User: What is the target, and where does the binder sit?

Expert: It is the probable endolytic peptidoglycan transglycosylase RlpA, or one domain of it, from the Cyanobacteriota/Melainabacteria group. The site is a loop flanked by strands and helices. All structures and outcomes here are computed, so experiments might disagree.

User: Here is the target: MLKTIGTTFSAAFLCTTLAVVSAIASPTVKDFSGNADYYANCYHGKKTASGALHDKTKFMAAHRTLPFGTKVRITHRKTKKQCVVVINDRGPFTADRVIDVSYAAAQELGIVSGSKMVDCEVIAED

And the starting nanobody, our first baseline: EVQLQASGGGLVQAGGSLRLSCAASRSLSSLYSTGWYRQAPGKQRELVASILEDGTAFYPDSVKGRFAISRDNAENTVYLQMNSLKPEDTAVYYCNTNNRRGDEFWGQGTQVTVSS

In silico complex, binder last:
């Protein structure tokens, strides 16, 4: 009547605890990077693909596929300036740009002149 | 959360003037821009005027030279002075504001009716 036991398998708890920490961290965050540009002044007051009006004084942006209403945190790669925009339009449809932003966002990011390379992080809705 | 109250609409003859007010429930210094939109029956909503926190204002050509937007930070109020009104200016006017976090807030409309 002896328990040959398997006391050697307490290590299973240690392995389980380490794995749990890693597995929880992969939600639906969609990051992307590339060149940004901004809307020309003639678009001020024009209807976007979402039906909302483009307002150069709002923090709005175009993206090819992100759902309308999605918030995106944009960080200038060099200066680390940031802003948050709401996707309400489609585009840009050129391969060299990843997002087009309102003039207000472009001013906050410092992309009206100079380098336009940005890193973008999709913000989860509450 | 920002509450906006638009007021000052009414009936006026062509060539007349009205001043709309948009009172904010929070300090204007916490907001990035405030603007006025309008929508006539059966028409698309259109932008009428915007003003930034630094006082810079923007207008479409349809109202440039006739409308002036201003802000009073002590009263937390944005004004739209509308001069030389035309029957085509008849619409419900809405004020709207935003912050740098991409949040947007809308007021209730105020009716402006310009008779010929």
């Amino acid at each position: 009547m002896l328990k040959t036991i398997g006391t050697t398998f307490s290590a299973a708890f240690l392995c389980t605890t380490l794995a749990v920490v890693s597995a929880i961290a992969s939600p639906t965050v969609k990051d992307f990077s590339g060149n940004a540009d901004y809307y020309a002044n003639c678009y001020h007051g024009k209807k976007t693909a979402s039906g909302a009006l483009h307002d150069k004084t709002k923090f709005m942006a175009a993206h090819r596929t992100l759902p309308f209403g999605t918030k995106v945190r944009i960080t200038h790669r060099k200066t680390k300036k940031q802003c948050v925009v709401v996707i309400n339009d489609r585009g840009p449809f050129t391969a060299d740009r990843v997002i087009d932003v309102s003039y207000a966002a472009a001013q906050e990011l410092g992309i009206v002149s100079g380098s336009k390379m940005v890193d973008c992080e999709v913000i989860a809705e509450d | 959360e920002v509450q906006l109250q638009a007021s000052g609409g009414g009936l006026v003859q062509a060539g007349g003037s009205l001043r709309l007010s948009c009172a904010a429930s929070r300090s204007l210094s916490s907001l990035y821009s405030t603007g006025w939109y309008r929508q006539a029956p059966g028409k698309q909503r259109e932008l009428v005027a915007s003003i930034l926190e630094d006082g810079t204002a923007f207008y479409p050509d349809s109202v440039k030279g006739r409308f002036a937007i201003s802000r009073d930070n002590a009263e937390n109020t944005v004004y739209l002075q509308m001069n030389s009104l035309k029957p085509e200016d008849t619409a419900v006017y809405y004020c709207n504001t935003n912050n740098r976090r991409g949040d947007e807030f809308w007021g209730q409309g105020t009716q402006v009716t310009v008779s010929s």

With each chain numbered sequentially, can I order binder variant L52Y+N99R+R100M without worrying about losing binding?

Expert: No, predicted binding drops sharply. In the baseline, L52 rests on target T57, N99 grazes target F59, and R100 lies against F59 and salt-bridges target E108. Methionine cannot keep that bridge, but the variant has no reliable pose, and no single replacement can be blamed.

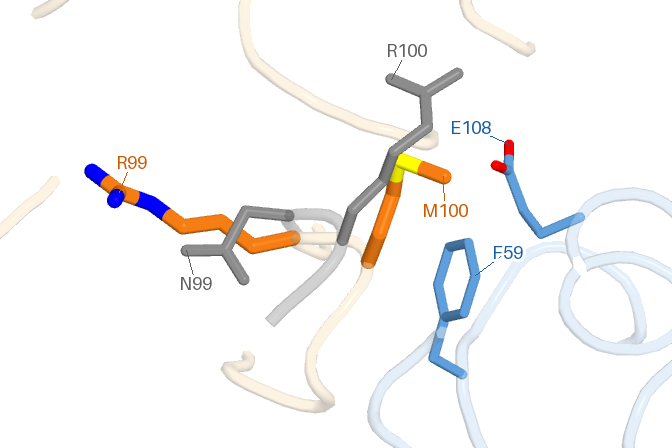
R100M and N99R, overlaid on the baseline pose near target F59 and E108, with old side chains gray, new ones orange and target residues blue. The close-ups each come from a single predicted structure, whose polar contacts are dashed; only those that persist from model to model count as bonds in the text.

User: Rate N98H+R101F+D103N: helps, hurts, or neutral?

Expert: It hurts badly in the prediction. These CDR3 replacements disturb N98's hydrogen bond to the target's T57 backbone, R101's backbone bond to target K71, and D103's salt bridge with K71. No convincing pose emerges to show which matters.

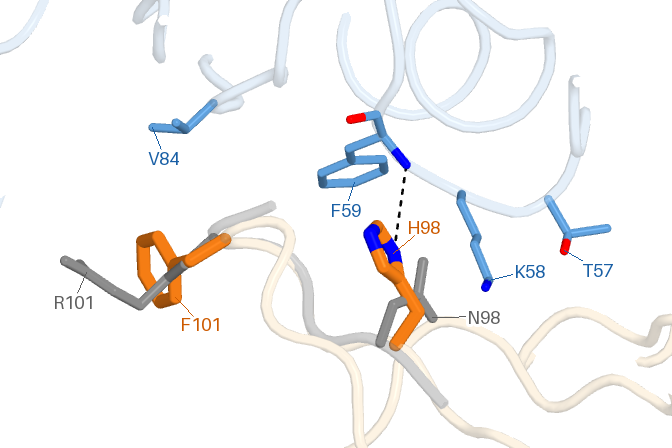
N98H and R101F near target T57, K58, F59 and V84.

User: Does the binder bind better with N98A?

Expert: Yes, it is predicted to, and this becomes the baseline. Alanine still touches target K58 but gives up the bond to T57. Binder S33 also loses its bond to K58, and binder R101 nears the like-charged K71. These contacts don't explain the gain, though a small side chain may fit more easily.

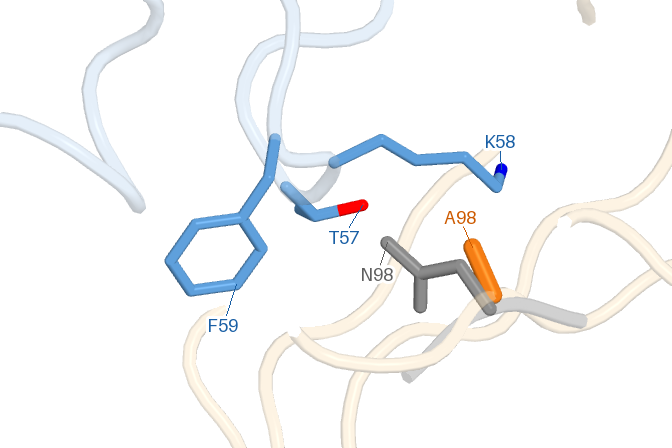
N98A near target T57, K58 and F59.

User: Up, down, or flat: how does R100N affect binding?

Expert: Down, by prediction. Asparagine keeps contact with target F59 but, being short and neutral, loses the salt bridge to target E108. That charge pair probably matters.

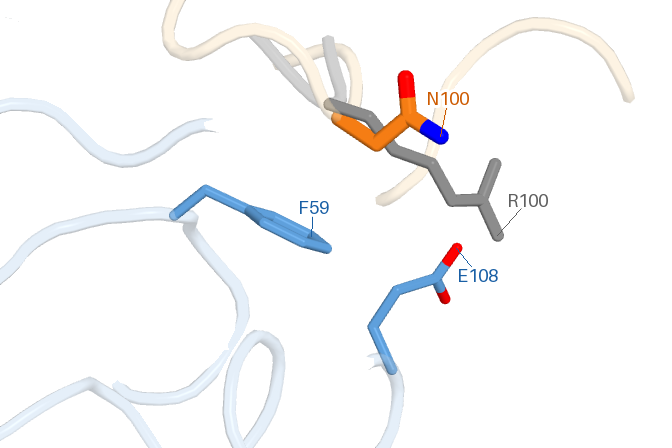
R100N near target F59 and E108.

User: Is S33W an improvement?

Expert: No, a large predicted regression. S33, in CDR1, sits against target T57 and hydrogen-bonds to it. The variant finds no dependable pose, plausibly because tryptophan is too bulky there.

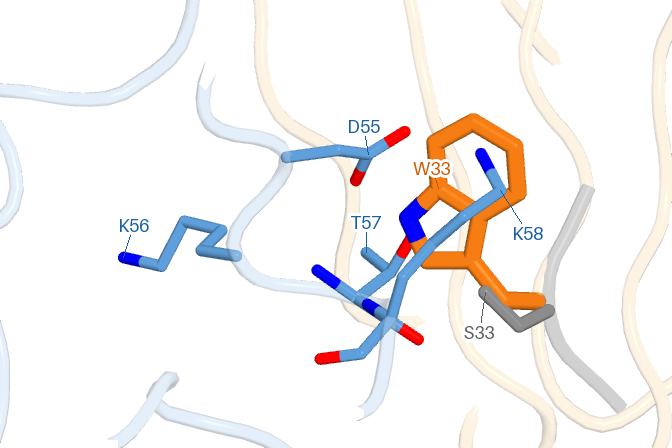
S33W overlaid on the baseline pose near target D55, K56, T57 and K58.

User: Can you tell me whether S50E damages the interface?

Expert: Yes, modelled binding suffers severely, with no credible pose. S50, in CDR2, hydrogen-bonds to target D55 and touches T57. Glutamate would likely crowd this spot and be repelled by D55.

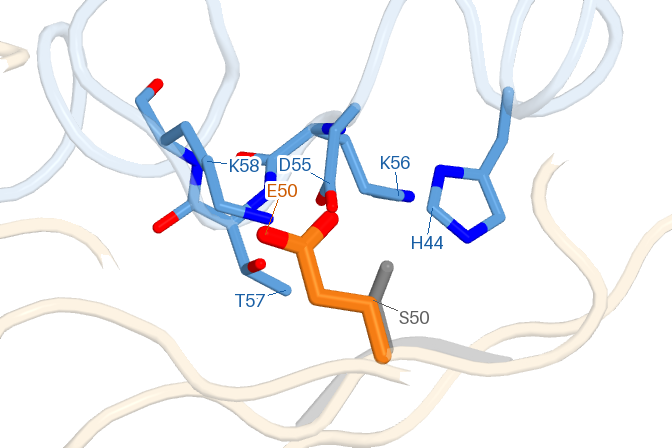
S50E overlaid on the baseline pose near target H44, D55, K56, T57 and K58.

User: Can I order D54E without risking binding?

Expert: Yes, binding is expected to hold steady. Neither acid makes a lasting target contact from this CDR2 position, so the extra length seems immaterial. The baseline keeps D54.

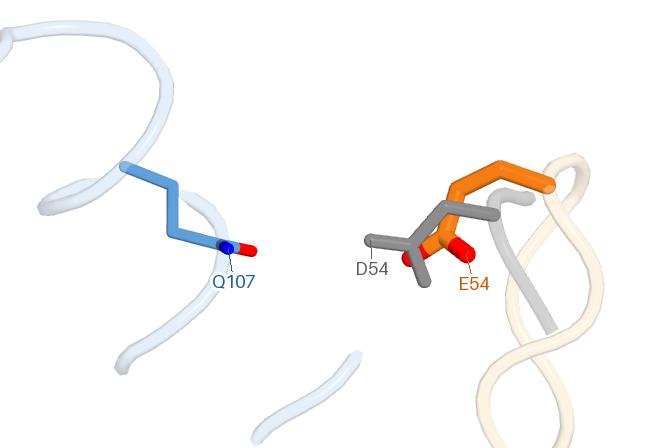
D54E near target Q107.

User: Does N96W help, hurt, or make no difference?

Expert: It hurts predicted binding greatly. N96, at the base of CDR3, hydrogen-bonds to target K58. Tryptophan lacks the oxygen to accept that bond and may not fit; its pose is unresolved.

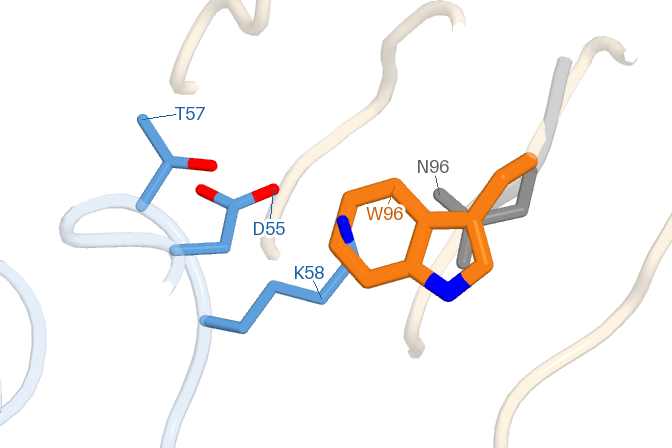
N96W overlaid on the baseline pose near target D55, T57 and K58.

User: Is binding better with L52I+N99S?

Expert: Yes, better in the model, and both enter the baseline. Isoleucine rests on target T57 as leucine does, and serine only brushes target F59, like asparagine. The unchanged contacts neither explain the gain nor show which replacement supplies it.

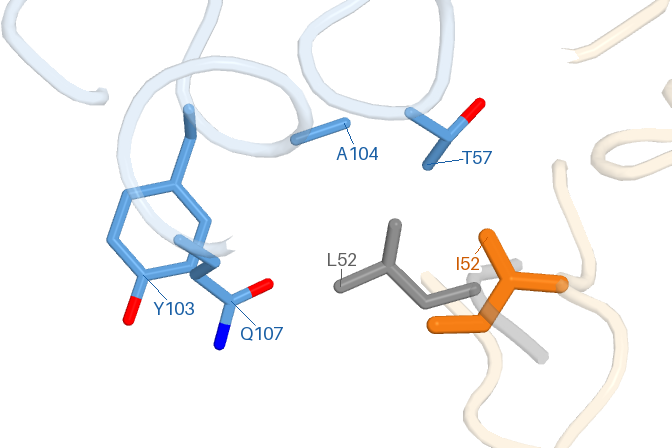
L52I near target T57, Y103, A104 and Q107.

User: Up, down, or flat for R101Y?

Expert: Down, as computed. Tyrosine keeps arginine's contact with target V84, removes the positive charge beside target K71, and makes a backbone hydrogen bond to K71. That looks favorable, so the contacts leave the decline unexplained.

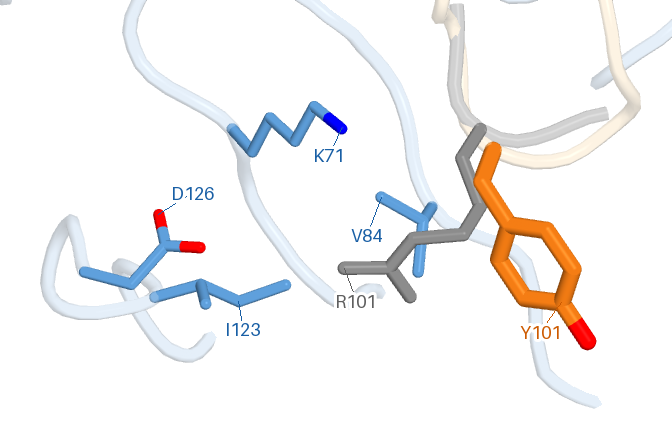
R101Y near target K71, V84, I123 and D126.

User: Does N96D+E104D improve binding?

Expert: No, predicted binding is neither better nor worse, so the baseline stands. D96 turns a hydrogen bond with target K58 into a salt bridge, while D104 keeps glutamate's bridge to that lysine. Binder S33 gains a bond to the T57 backbone, and binder R101 pairs with target D126. Perhaps K58 has little use for a second acid.

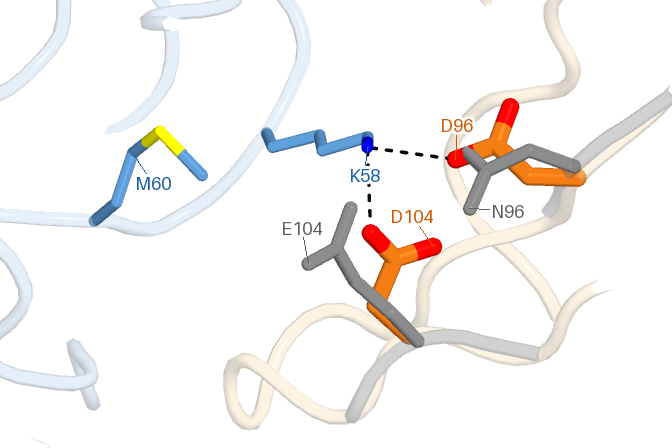
E104D and N96D near target K58 and M60.

User: Would Y32I+F58D damage the interface?

Expert: Yes, binding is expected to suffer. In CDR1, position 32 shifts from target T57 and F59 to K58 and F59. In CDR2, binder F58 covers target K56 and T57; aspartate instead salt-bridges K56 and hydrogen-bonds to target H44. Binder S50 also loses its bond to D55. The new polar contacts may not repay losing two aromatic rings, though neither replacement is tested alone.

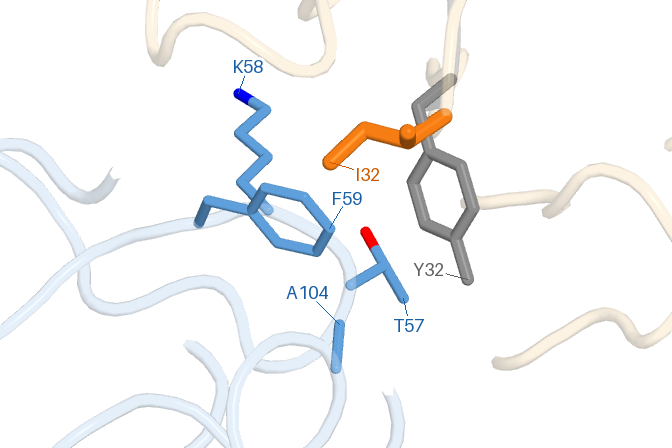
Y32I near target T57, K58, F59 and A104.

User: Can I order Y32K+R100Y without losing binding?

Expert: No, predicted binding falls steeply, and the pose is uncertain. The pair removes Y32's ring from target T57 and F59, along with R100's bridge to target E108. Either loss could contribute, consistent with earlier variants at these positions.

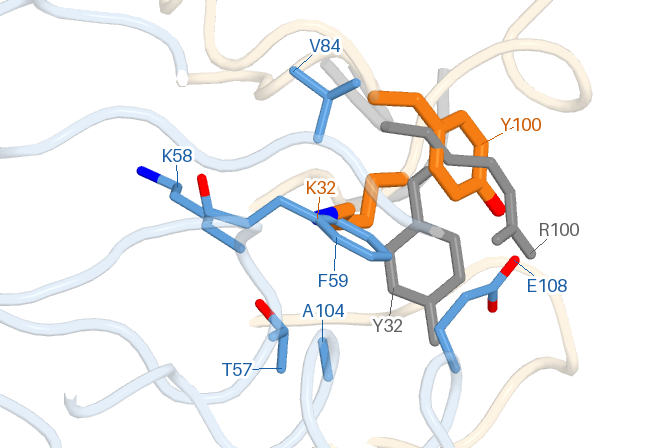
Y32K and R100Y overlaid on the baseline pose near target T57, K58, F59, V84, A104 and E108.

User: Rate A98N+S99N: helps, hurts, or neutral?

Expert: It hurts, by prediction. Both starting asparagines return, still touching target K58 and grazing F59, respectively. Binder Y32, S33 and R100 even gain contacts, so the contacts don't account for the drop. It does fit the earlier preference for alanine at 98.

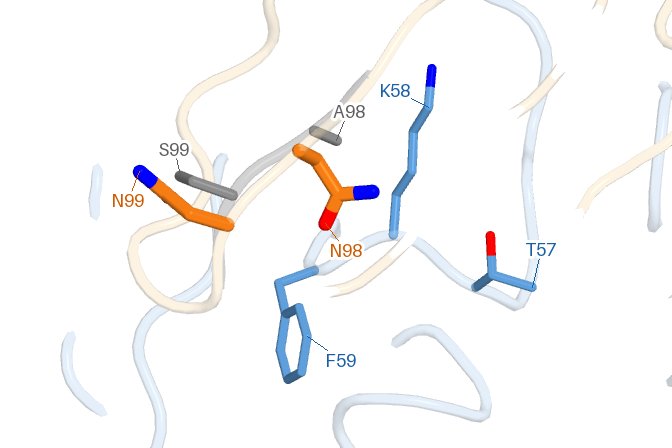
A98N and S99N near target T57, K58 and F59.

User: Does the binder do better with I52L+G102L+D103S?

Expert: Yes, modelled binding improves, and all three are kept. Where glycine only skims target F59 and V86, L102 packs against target K71 and V84. S103 gives up the salt bridge to K71, and the restored L52 touches target Y103 as well as T57.

Elsewhere, binder Y32 and D54 gain hydrogen bonds to target Q107, binder L47 reaches D55, and binder R101 leaves K71. Binder Y32 loses its packing on T57, and binder E104 its packing on K58. Leucine's added nonpolar surface at 102 may outweigh the lost bridge, but the credit cannot be divided.

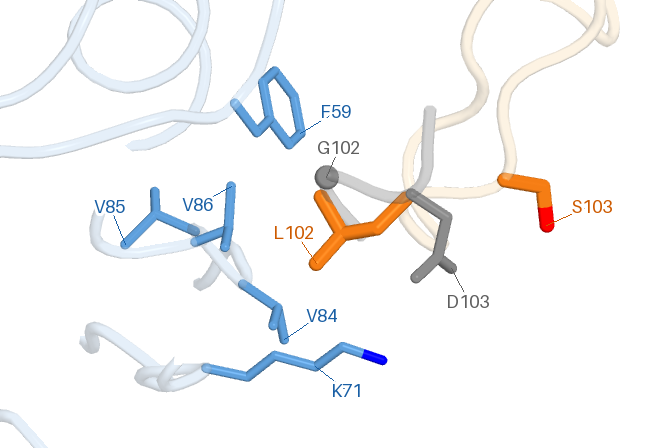
G102L and D103S near target F59, K71, V84, V85 and V86.

User: Which design is best overall?

Expert: That one, which differs from the start by N98A+N99S+G102L+D103S. Its predicted binding is far better than the start's, with moderate confidence in the interface.

Its sequence is: EVQLQASGGGLVQAGGSLRLSCAASRSLSSLYSTGWYRQAPGKQRELVASILEDGTAFYPDSVKGRFAISRDNAENTVYLQMNSLKPEDTAVYYCNTASRRLSEFWGQGTQVTVSS

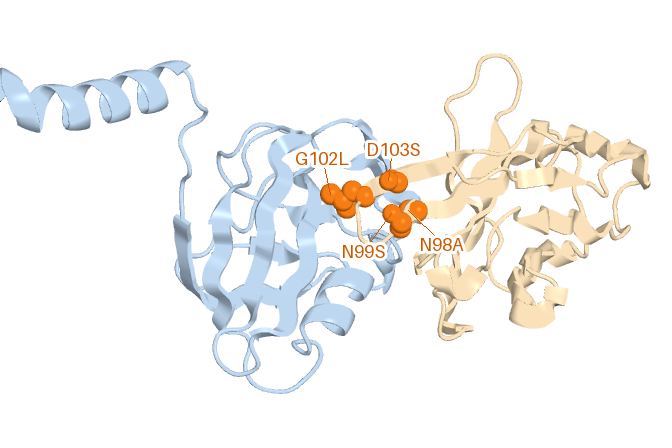
The final complex, with the target pale blue, the binder pale orange and side chains that differ from the start as orange spheres.

User: What does this target want from a binder?

Expert: The predictions favor a close fit around the target's D55–F59 loop. Small polar binder residues S33 and S50 hydrogen-bond to T57 and D55, while framework Y37 bonds to D55 and K58. Target K58 takes oxygen-bearing partners at binder 96 and 104, with little alanine alongside at 98. Binder R100 supplies a long, positive side chain that spans target F59 and pairs with E108.

Around that core, the favored design has aromatics at binder 32 and 58, aliphatic leucines at 47 and 52, and arginine rather than tyrosine at 101. Serine at 99 and 103 and leucine at 102 are supported only in combination.

The predictions argue against bulk at binder 33 or 96, an acid at 50, and losing the charge at 100. Extra salt bridges alone are no guarantee of better predicted binding.